Side-chain replacements in a minibinder directed at a RelE/ParE family toxin

The binder covered a surface of strands, flanking helices and loops on a Bacillota toxin of the RelE/ParE family, part of a type II toxin-antitoxin system. This surface mixed exposed hydrophobic side chains with charged ones, most of them basic. All structures and binding outcomes described here were computed by a predictive model, and none was measured.

Target sequence: MGYKVESTRLAGQDLDEILNYMVKELGSPSAAVDFVDEVDSCYARLAEMPEMYEPCRDIRLKALGYRRAVIKNYVMIYKVVQSISTVFILRFFYGGRDYEKLL

Starting binder, 85 residues: MEEEIFNKYLKKLLDAIKRKASEEEVKSIFREFVSAFRKVVPDEDEVERRFLSLLARLSQESPGFPKYSDALIIALYELMKEEEQ

Computed backbone of the complex, before any changes:
């Protein structure tokens, strides 16, 4: 039985910003479509293997049970809550950012 | 003010964790936080953003906190789903 993957409000906004950047700044709707496809594939993998990606390295975030997956040039932060068989997708950040300060 | 509310509830939660309060008491304090914060911020995005900051601060400042993190994440997203209706 797989996990439910719950995309949070902030994660949705982070993703929208990334997609908007790809379309407007990069001028590449195809890059945006490809990115969505990769995110969907990542969600499908997490539904089956919620702990497949590594814990965050930051001690505060690791203690919270936050994990990170790399998707293209971006990092997706998520948390597994085993008691309700749910993965919460918390945030997406550009991988070159010092995103741990943003949390 | 937003910062005064944040600091008030950070202090209440740290104190409760130090006393090894039940998950229910910690969730109750957290629900008060969300209720108070909603009155002073412009939108639910800011509520969620400040909550995630609160969790990170609690994790940084209290070694006893991590065991409550699942309960608080669940409580947050239950409250956020209610508001979306």
């Amino acid at each position: 039985m797989g996990y439910k993957v719950e995309s949070t409000r902030l994660a949705g906004q982070d993703l929208d910003e990334i997609l908007n950047y790809m379309v407007k700044e990069l001028g590449s709707p195809s890059a945006a479509v490809d990115f969505v496809d990769e995110v969907d594939s990542c969600y499908a993998r997490l539904a089956e293997m919620p702990e497949m990606y590594e814990p965050c390295r930051d001690i505060r975030l690791k203690a919270l049970g936050y994990r990170r997956a790399v998707i293209k040039n971006y990092v997706m932060i998520y948390k597994v809550v085993q008691s309700i068989s749910t993965v919460f997708i918390l945030r997406f950040f550009y991988g070159g950012r010092d995103y741990e300060k943003l949390l | 003010m937003e910062e005064e509310i944040f600091n008030k509830y950070l202090k209440k939660l740290l104190d409760a964790i130090k006393r090894k309060a039940s998950e229910e008491e910690v969730k109750s304090i957290f629900r008060e936080f969300v209720s108070a914060f909603r009155k002073v911020v412009p939108d639910e995005d800011e509520v969620e953003r400040r909550f995630l900051s609160l969790l990170a601060r609690l994790s940084q400042e209290s070694p006893g906190f991590p065991k409550y993190s699942d309960a608080l994440i669940i409580a947050l997203y239950e409250l956020m789903k209610e508001e979306e209706q």

At the start, binder helix 3 ran from target Arg9 and Leu10 to target Arg60 and Leu64, while helix 4 lay across the target strands bearing Lys79, Val81, Phe88 and Leu90. Each round altered the working design, meaning the best design so far, and was compared with it.

Round 1. Variant Asp70Ala, assessed against the target, showed a large loss in predicted affinity. Asp70, in binder helix 4, had formed a salt bridge with target Lys79 and rested against Val81. Alanine cannot supply that charge pairing, which may explain the loss, but the variant could not be placed reliably on the target, so its contacts remained unknown. The starting sequence stayed as the working design.

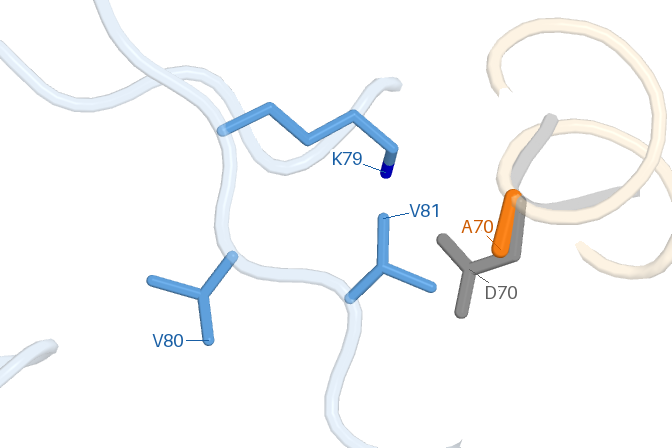
Asp70Ala laid onto the earlier design's pose, with the old side chain in gray, the new one in orange, and target Lys79, Val80 and Val81 in blue. Each close-up shows one of several predicted models, with close polar atoms joined by dashes; the text follows the consensus of the predictions, so the two can differ.

Round 2. The Ser59Trp variant was predicted to bind the target far worse. Ser59, in binder helix 3, had touched target Arg60 and Leu64 and hydrogen-bonded to the Arg60 backbone. Tryptophan lay against Arg60 and Ala63 instead, and other contacts lapsed, including that of binder Leu55 with target Leu64. The indole was probably too bulky for a place where the helices approached closely. It was not kept.

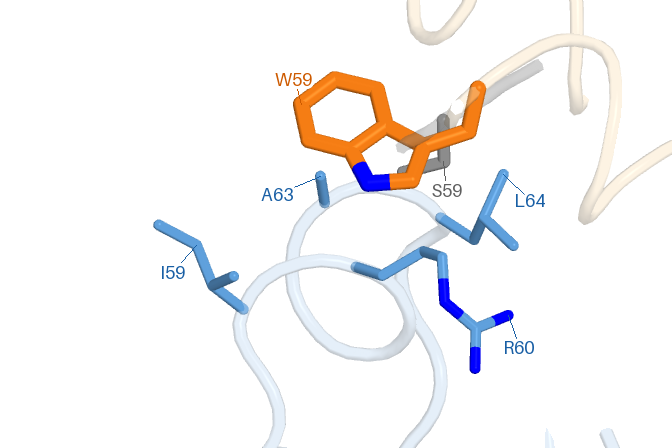
Ser59Trp beside target Ile59, Arg60, Ala63 and Leu64.

Round 3. Predicted binding to the target under Asp45Ala was improved. Asp45, in binder helix 3, had made a salt bridge with target Arg9 and a hydrogen bond to Gln13. Alanine gave these up and sat against Arg9 and Leu10, while binder Glu48 gained a hydrogen bond to the target Arg9 backbone and lost one to Thr8. A small, uncharged residue may have let the helix settle more favorably, outweighing the lost polar contacts. Ala45 entered the working design.

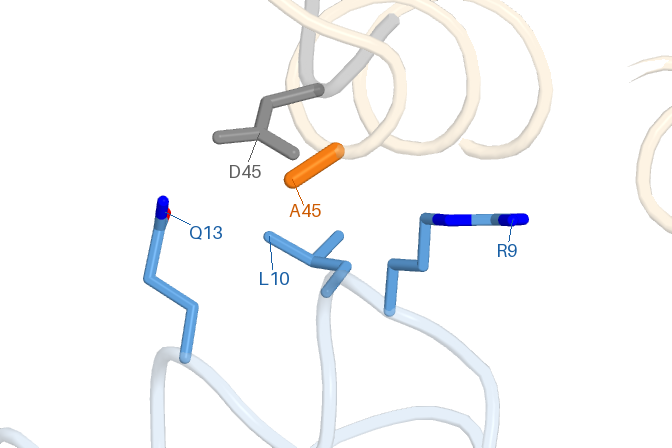
Asp45Ala with target Arg9, Leu10 and Gln13.

Round 4. Variant Ala56Thr + Ile73His showed a gain in computed affinity. In binder helix 3, threonine made firm contact with target Leu103, which alanine had only grazed. In helix 4, histidine retained the contacts of isoleucine with target Lys79 and Phe88, reached Tyr66 and Leu90, and hydrogen-bonded to Tyr66. An imidazole plausibly suited this site by offering both a flat face and a polar partner for the tyrosine, although neither replacement was tested alone. Both were carried forward.

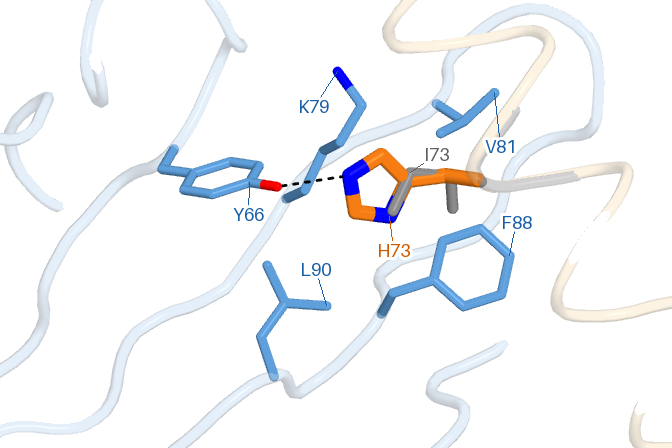
Ile73His among target Tyr66, Lys79, Phe88 and Leu90.

Round 5. The Met80Leu variant was expected to bind the target worse. Met80, in binder helix 4, had lain against target Arg9 and hydrogen-bonded to it through its own backbone, whereas leucine scarcely reached that residue. The shorter, branched side chain may have fitted less well beside the arginine and disturbed the backbone bond as a result. Methionine was retained.

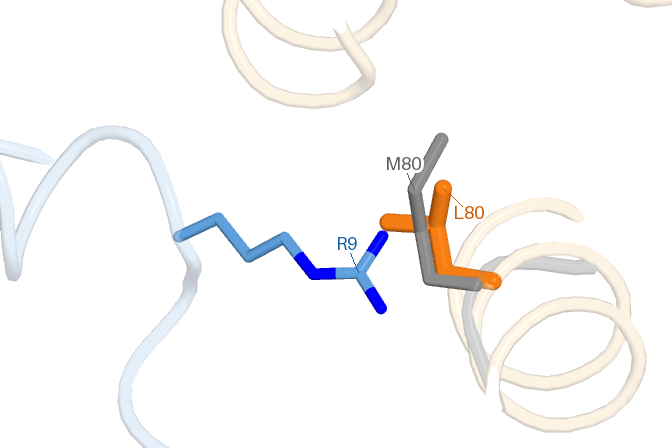
Met80Leu next to target Arg9.

Round 6. Modelled binding under Asp43Phe + Glu48Ser + Pro66Ala + Glu84Ala was severely impaired. Glu48, in binder helix 3, had hydrogen-bonded to the backbone of target Arg9 and Leu10, but serine merely touched Leu10. Binder Ala84 lost a salt bridge to target Arg9, Ala66 lost the proline's contact with target Ala63, and Phe43, in a binder loop, found no stable partner. A weaker hold around Arg9 was a likely cause, though the individual effects could not be separated. None was adopted.

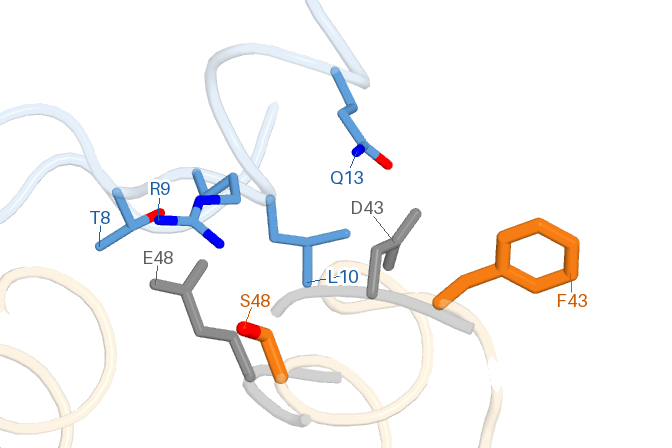
Glu48Ser and Asp43Phe with target Thr8, Arg9, Leu10 and Gln13.

Round 7. Variant Thr56Glu + Met80Ile, evaluated against the target, gave a large loss in predicted affinity. Binder Glu56 kept contact with target Leu103 and added a salt bridge to Arg60. Binder Ile80, however, touched target Thr8 in place of Arg9 and lacked the backbone hydrogen bond, and binder Ala45 and Glu48 no longer packed against target Leu10. Branching at position 80 may again have been unfavorable, but a cost from placing a charge beside Leu103 could not be excluded. The pair was discarded.

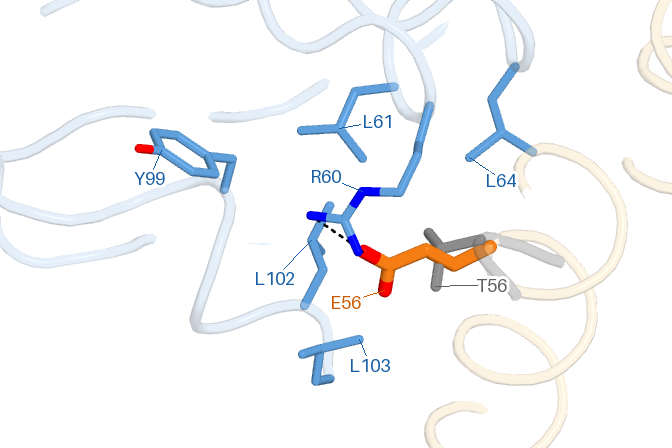
Thr56Glu near target Arg60, Leu61, Leu64 and Leu103.

Round 8. For the Glu48Gln variant, the prediction was weaker binding. Glutamine preserved the hydrogen bonds to the backbone of target Arg9 and Leu10, but no longer packed against Leu10. Target Arg9 also lost its hydrogen bond to binder Met80 and its salt bridge to binder Glu84. Because glutamine and glutamate are nearly the same size, the result suggested that the negative charge helped organize this region. Glu48 stayed.

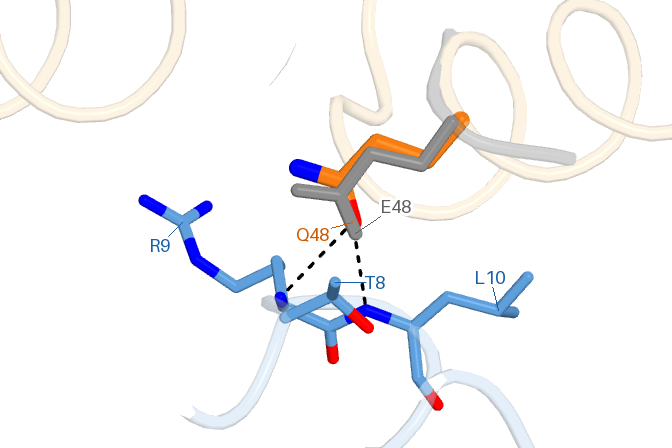
Glu48Gln beside target Thr8, Arg9 and Leu10.

Round 9. Computed binding under Ala45Val + Glu48Val was impaired. Both valines in binder helix 3 found contacts, Val45 with target Arg9, Leu10 and Gln13, and Val48 with target Thr8 and Leu10. A valine side chain cannot accept hydrogen bonds, however, and those from position 48 to the target backbone disappeared, as did the bond from binder Met80 to target Arg9. Nonpolar contact apparently did not compensate, although the added bulk at position 45 may also have contributed. The working design was unchanged.

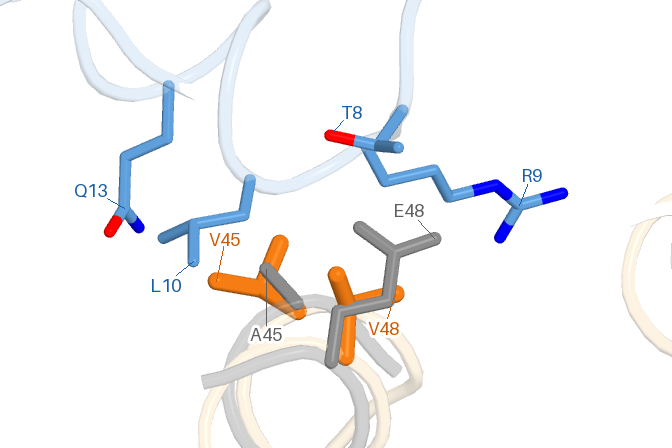
Glu48Val and Ala45Val with target Thr8, Arg9, Leu10 and Gln13.

Round 10. Variant Glu44Leu + Leu55Phe + Ser59Ala + Leu79Glu showed a gain in modelled affinity. The helix 3 positions kept their partners: Leu44 met target Arg9, Phe55 met target Leu64, and Ala59 met target Arg60 and Leu64 without the serine's hydrogen bond. Binder Thr56 also reached Leu64, while Glu79, in binder helix 4, made no lasting contact with the target. A more hydrophobic face on helix 3 may have covered Leu64 better, but no single replacement could be credited. All four joined the working design.

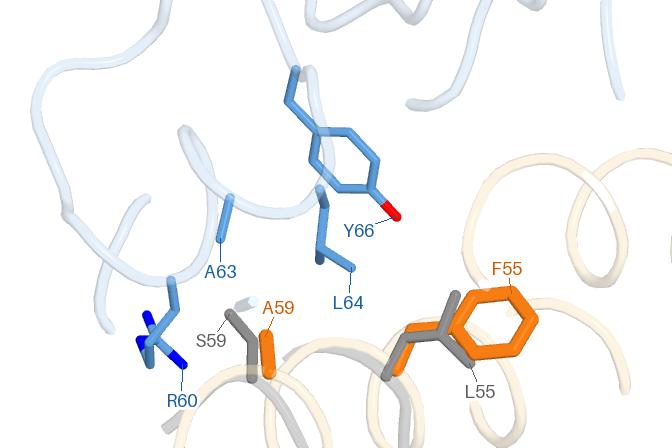
Ser59Ala and Leu55Phe near target Arg60, Ala63, Leu64 and Tyr66.

Round 11. The Ser69Leu + Asp70Glu + Met80Tyr + Lys81Tyr variant was predicted to bind far worse. Along binder helix 4, Leu69 settled against target Leu64, Glu70 hydrogen-bonded to target Ser83, Tyr80 hydrogen-bonded to target Arg9, and Tyr81 touched target Ile84. The salt bridges from binder Asp70 to target Lys79 and from binder Lys81 to target Glu6 were gone. Losing the Lys79 pairing may have mattered, consistent with round 1, though the other replacements confounded that reading. The set was dropped.

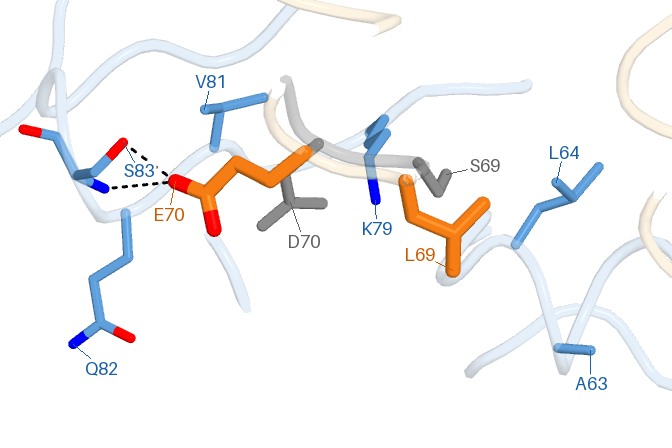
Asp70Glu and Ser69Leu with target Leu64, Lys79, Val81 and Ser83.

Round 12. Predicted binding under Ala45Ser was essentially preserved. Binder Ala45 had rested against target Leu10 and Gln13, whereas serine only brushed these residues and Arg9. Elsewhere, binder Ser69 gained hydrogen bonds to target Lys79 and the Leu64 backbone. Position 45 seemed to depend more on being small and uncharged than on any particular contact. With no gain, alanine remained.

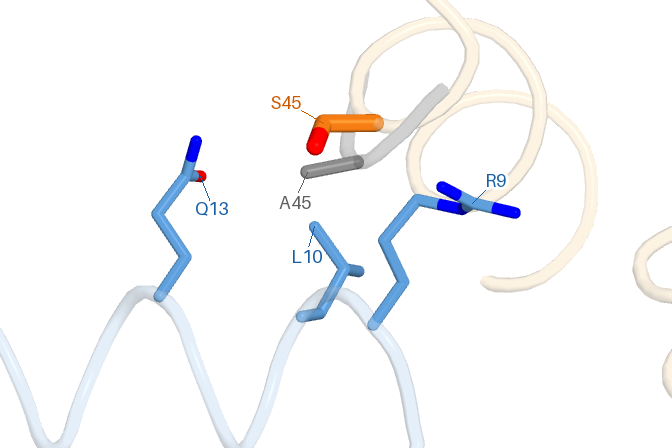
Ala45Ser beside target Arg9, Leu10 and Gln13.

Round 13. Variant Thr56Leu + Gln60Glu showed no appreciable change in computed affinity. In binder helix 3, Leu56 added target Arg60 and Leu61 to the threonine's contacts with Leu64 and Leu103. Binder Glu60 leaned on target Arg60 as glutamine had, without forming a salt bridge. The contacts did not explain why broader packing brought no benefit, and neither replacement was kept.

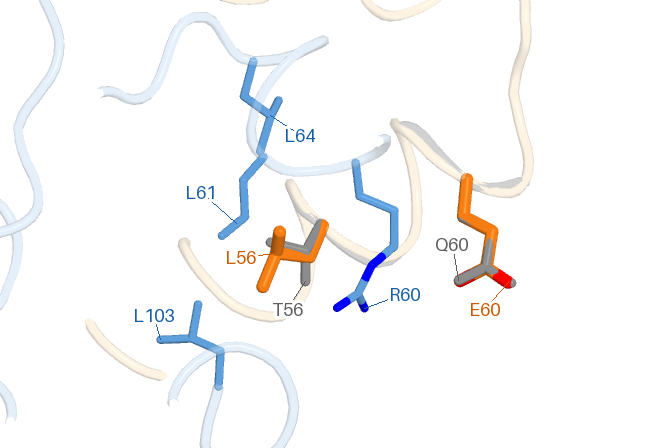
Thr56Leu and Gln60Glu with target Arg60, Leu61, Leu64 and Leu103.

Round 14. The Tyr77Lys + Met80Gln variant was expected to bind less well. Tyr77, in binder helix 4, had covered target Thr8, Phe88 and Leu90. Of these, lysine kept only Phe88, reaching instead to target Glu6 and hydrogen-bonding to the Ser7 backbone. Binder Gln80 hardly met target Arg9 and lost the backbone hydrogen bond. Either the removal of an aromatic ring from the hydrophobic strand surface or the change at position 80 could have been responsible. Both replacements were rejected.

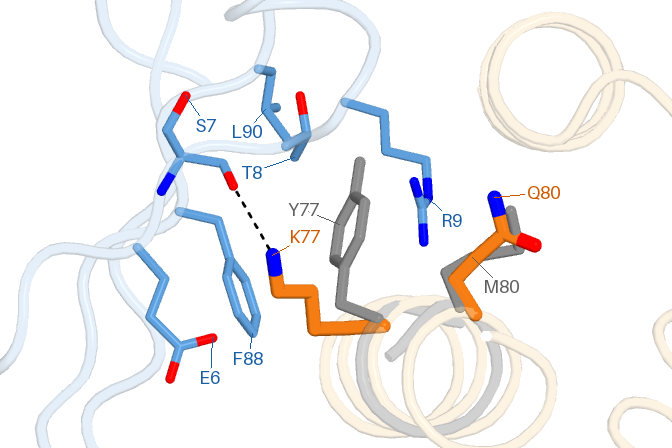
Tyr77Lys and Met80Gln among target Glu6, Ser7, Thr8, Arg9, Phe88 and Leu90.

Round 15. Modelled binding under Phe65Leu was about the same. Phe65, in a binder loop, had lain against target Leu64, which leucine only skimmed. Binder Ser69 meanwhile gained contact with Leu64 and hydrogen bonds to its backbone and to target Lys79. These may have offset the loss, or the ring may have contributed little. The working design kept Phe65.

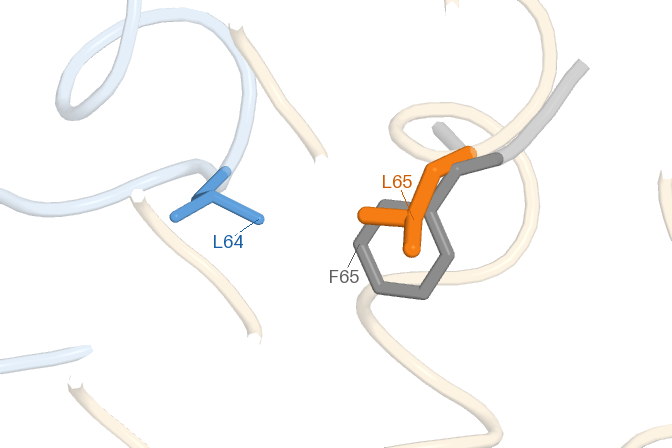
Phe65Leu next to target Leu64.

Round 16. Variant Leu44His + Leu52Met, assessed against the target, gave little change in predicted affinity. In binder helix 3, His44 touched target Arg9 as leucine had. Met52 retained target Leu90 and Arg91 and extended to Tyr66 and Leu103, while binder Ala45 lost contact with target Leu10. Both positions appeared tolerant, although opposing effects could have cancelled. Neither replacement was carried forward.

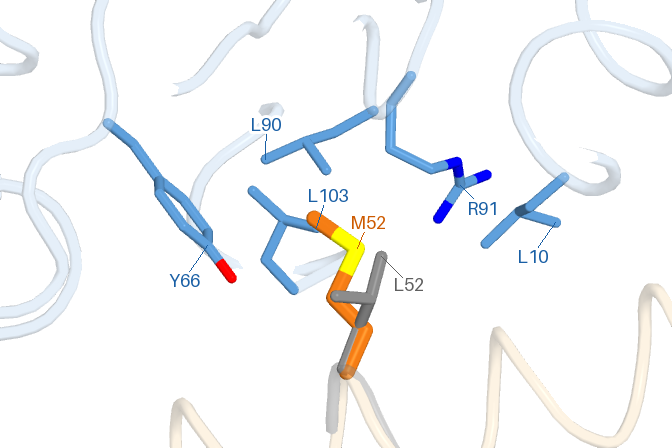
Leu52Met with target Leu10, Tyr66, Leu90, Arg91 and Leu103.

The best design overall was that of round 10, which carried Glu44Leu + Asp45Ala + Leu55Phe + Ala56Thr + Ser59Ala + Ile73His + Leu79Glu. It was predicted to bind far better than the starting design, and its interface was modelled with confidence.

Final binder sequence: MEEEIFNKYLKKLLDAIKRKASEEEVKSIFREFVSAFRKVVPDLAEVERRFLSLFTRLAQESPGFPKYSDALHIALYEEMKEEEQ

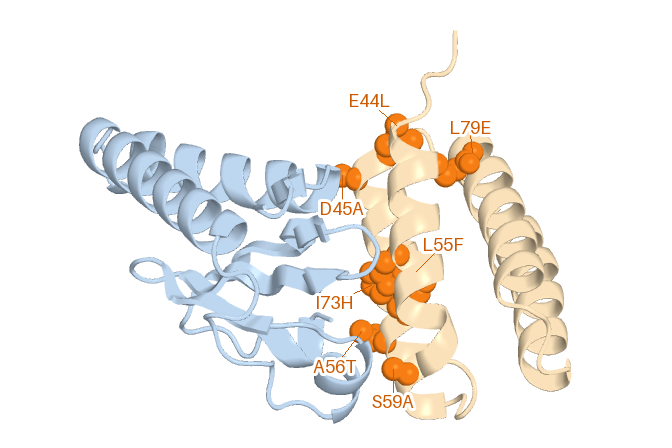
The whole final complex, with the target in pale blue, the binder in pale orange, and side chains that differ from the start as orange spheres.

Taken together, the predictions favored a binder with precisely placed acidic groups on either side of a largely hydrophobic center. The clearest preferences, each supported by a single replacement, were for aspartate at binder position 70 opposite target Lys79, glutamate at 48 against the backbone of target Arg9 and Leu10, methionine at 80 beside target Arg9, and a small, uncharged residue at 45. Combined replacements gave less direct support to histidine at 73 next to target Tyr66, tyrosine at 77 over target Phe88 and Leu90, and binder Phe55, Thr56 and Ala59 around target Leu64. Binder positions 44, 52, 56, 60 and 65 accepted some alternatives without predicted benefit.

The predictions disfavored a bulky residue at binder position 59, removal of the charge at 48 or 70, and every variant that replaced Met80. Additional contacts were a poor guide in themselves, since variants that gained salt bridges or hydrogen bonds while giving up the established interactions of Asp70 or Met80 were still predicted to bind worse.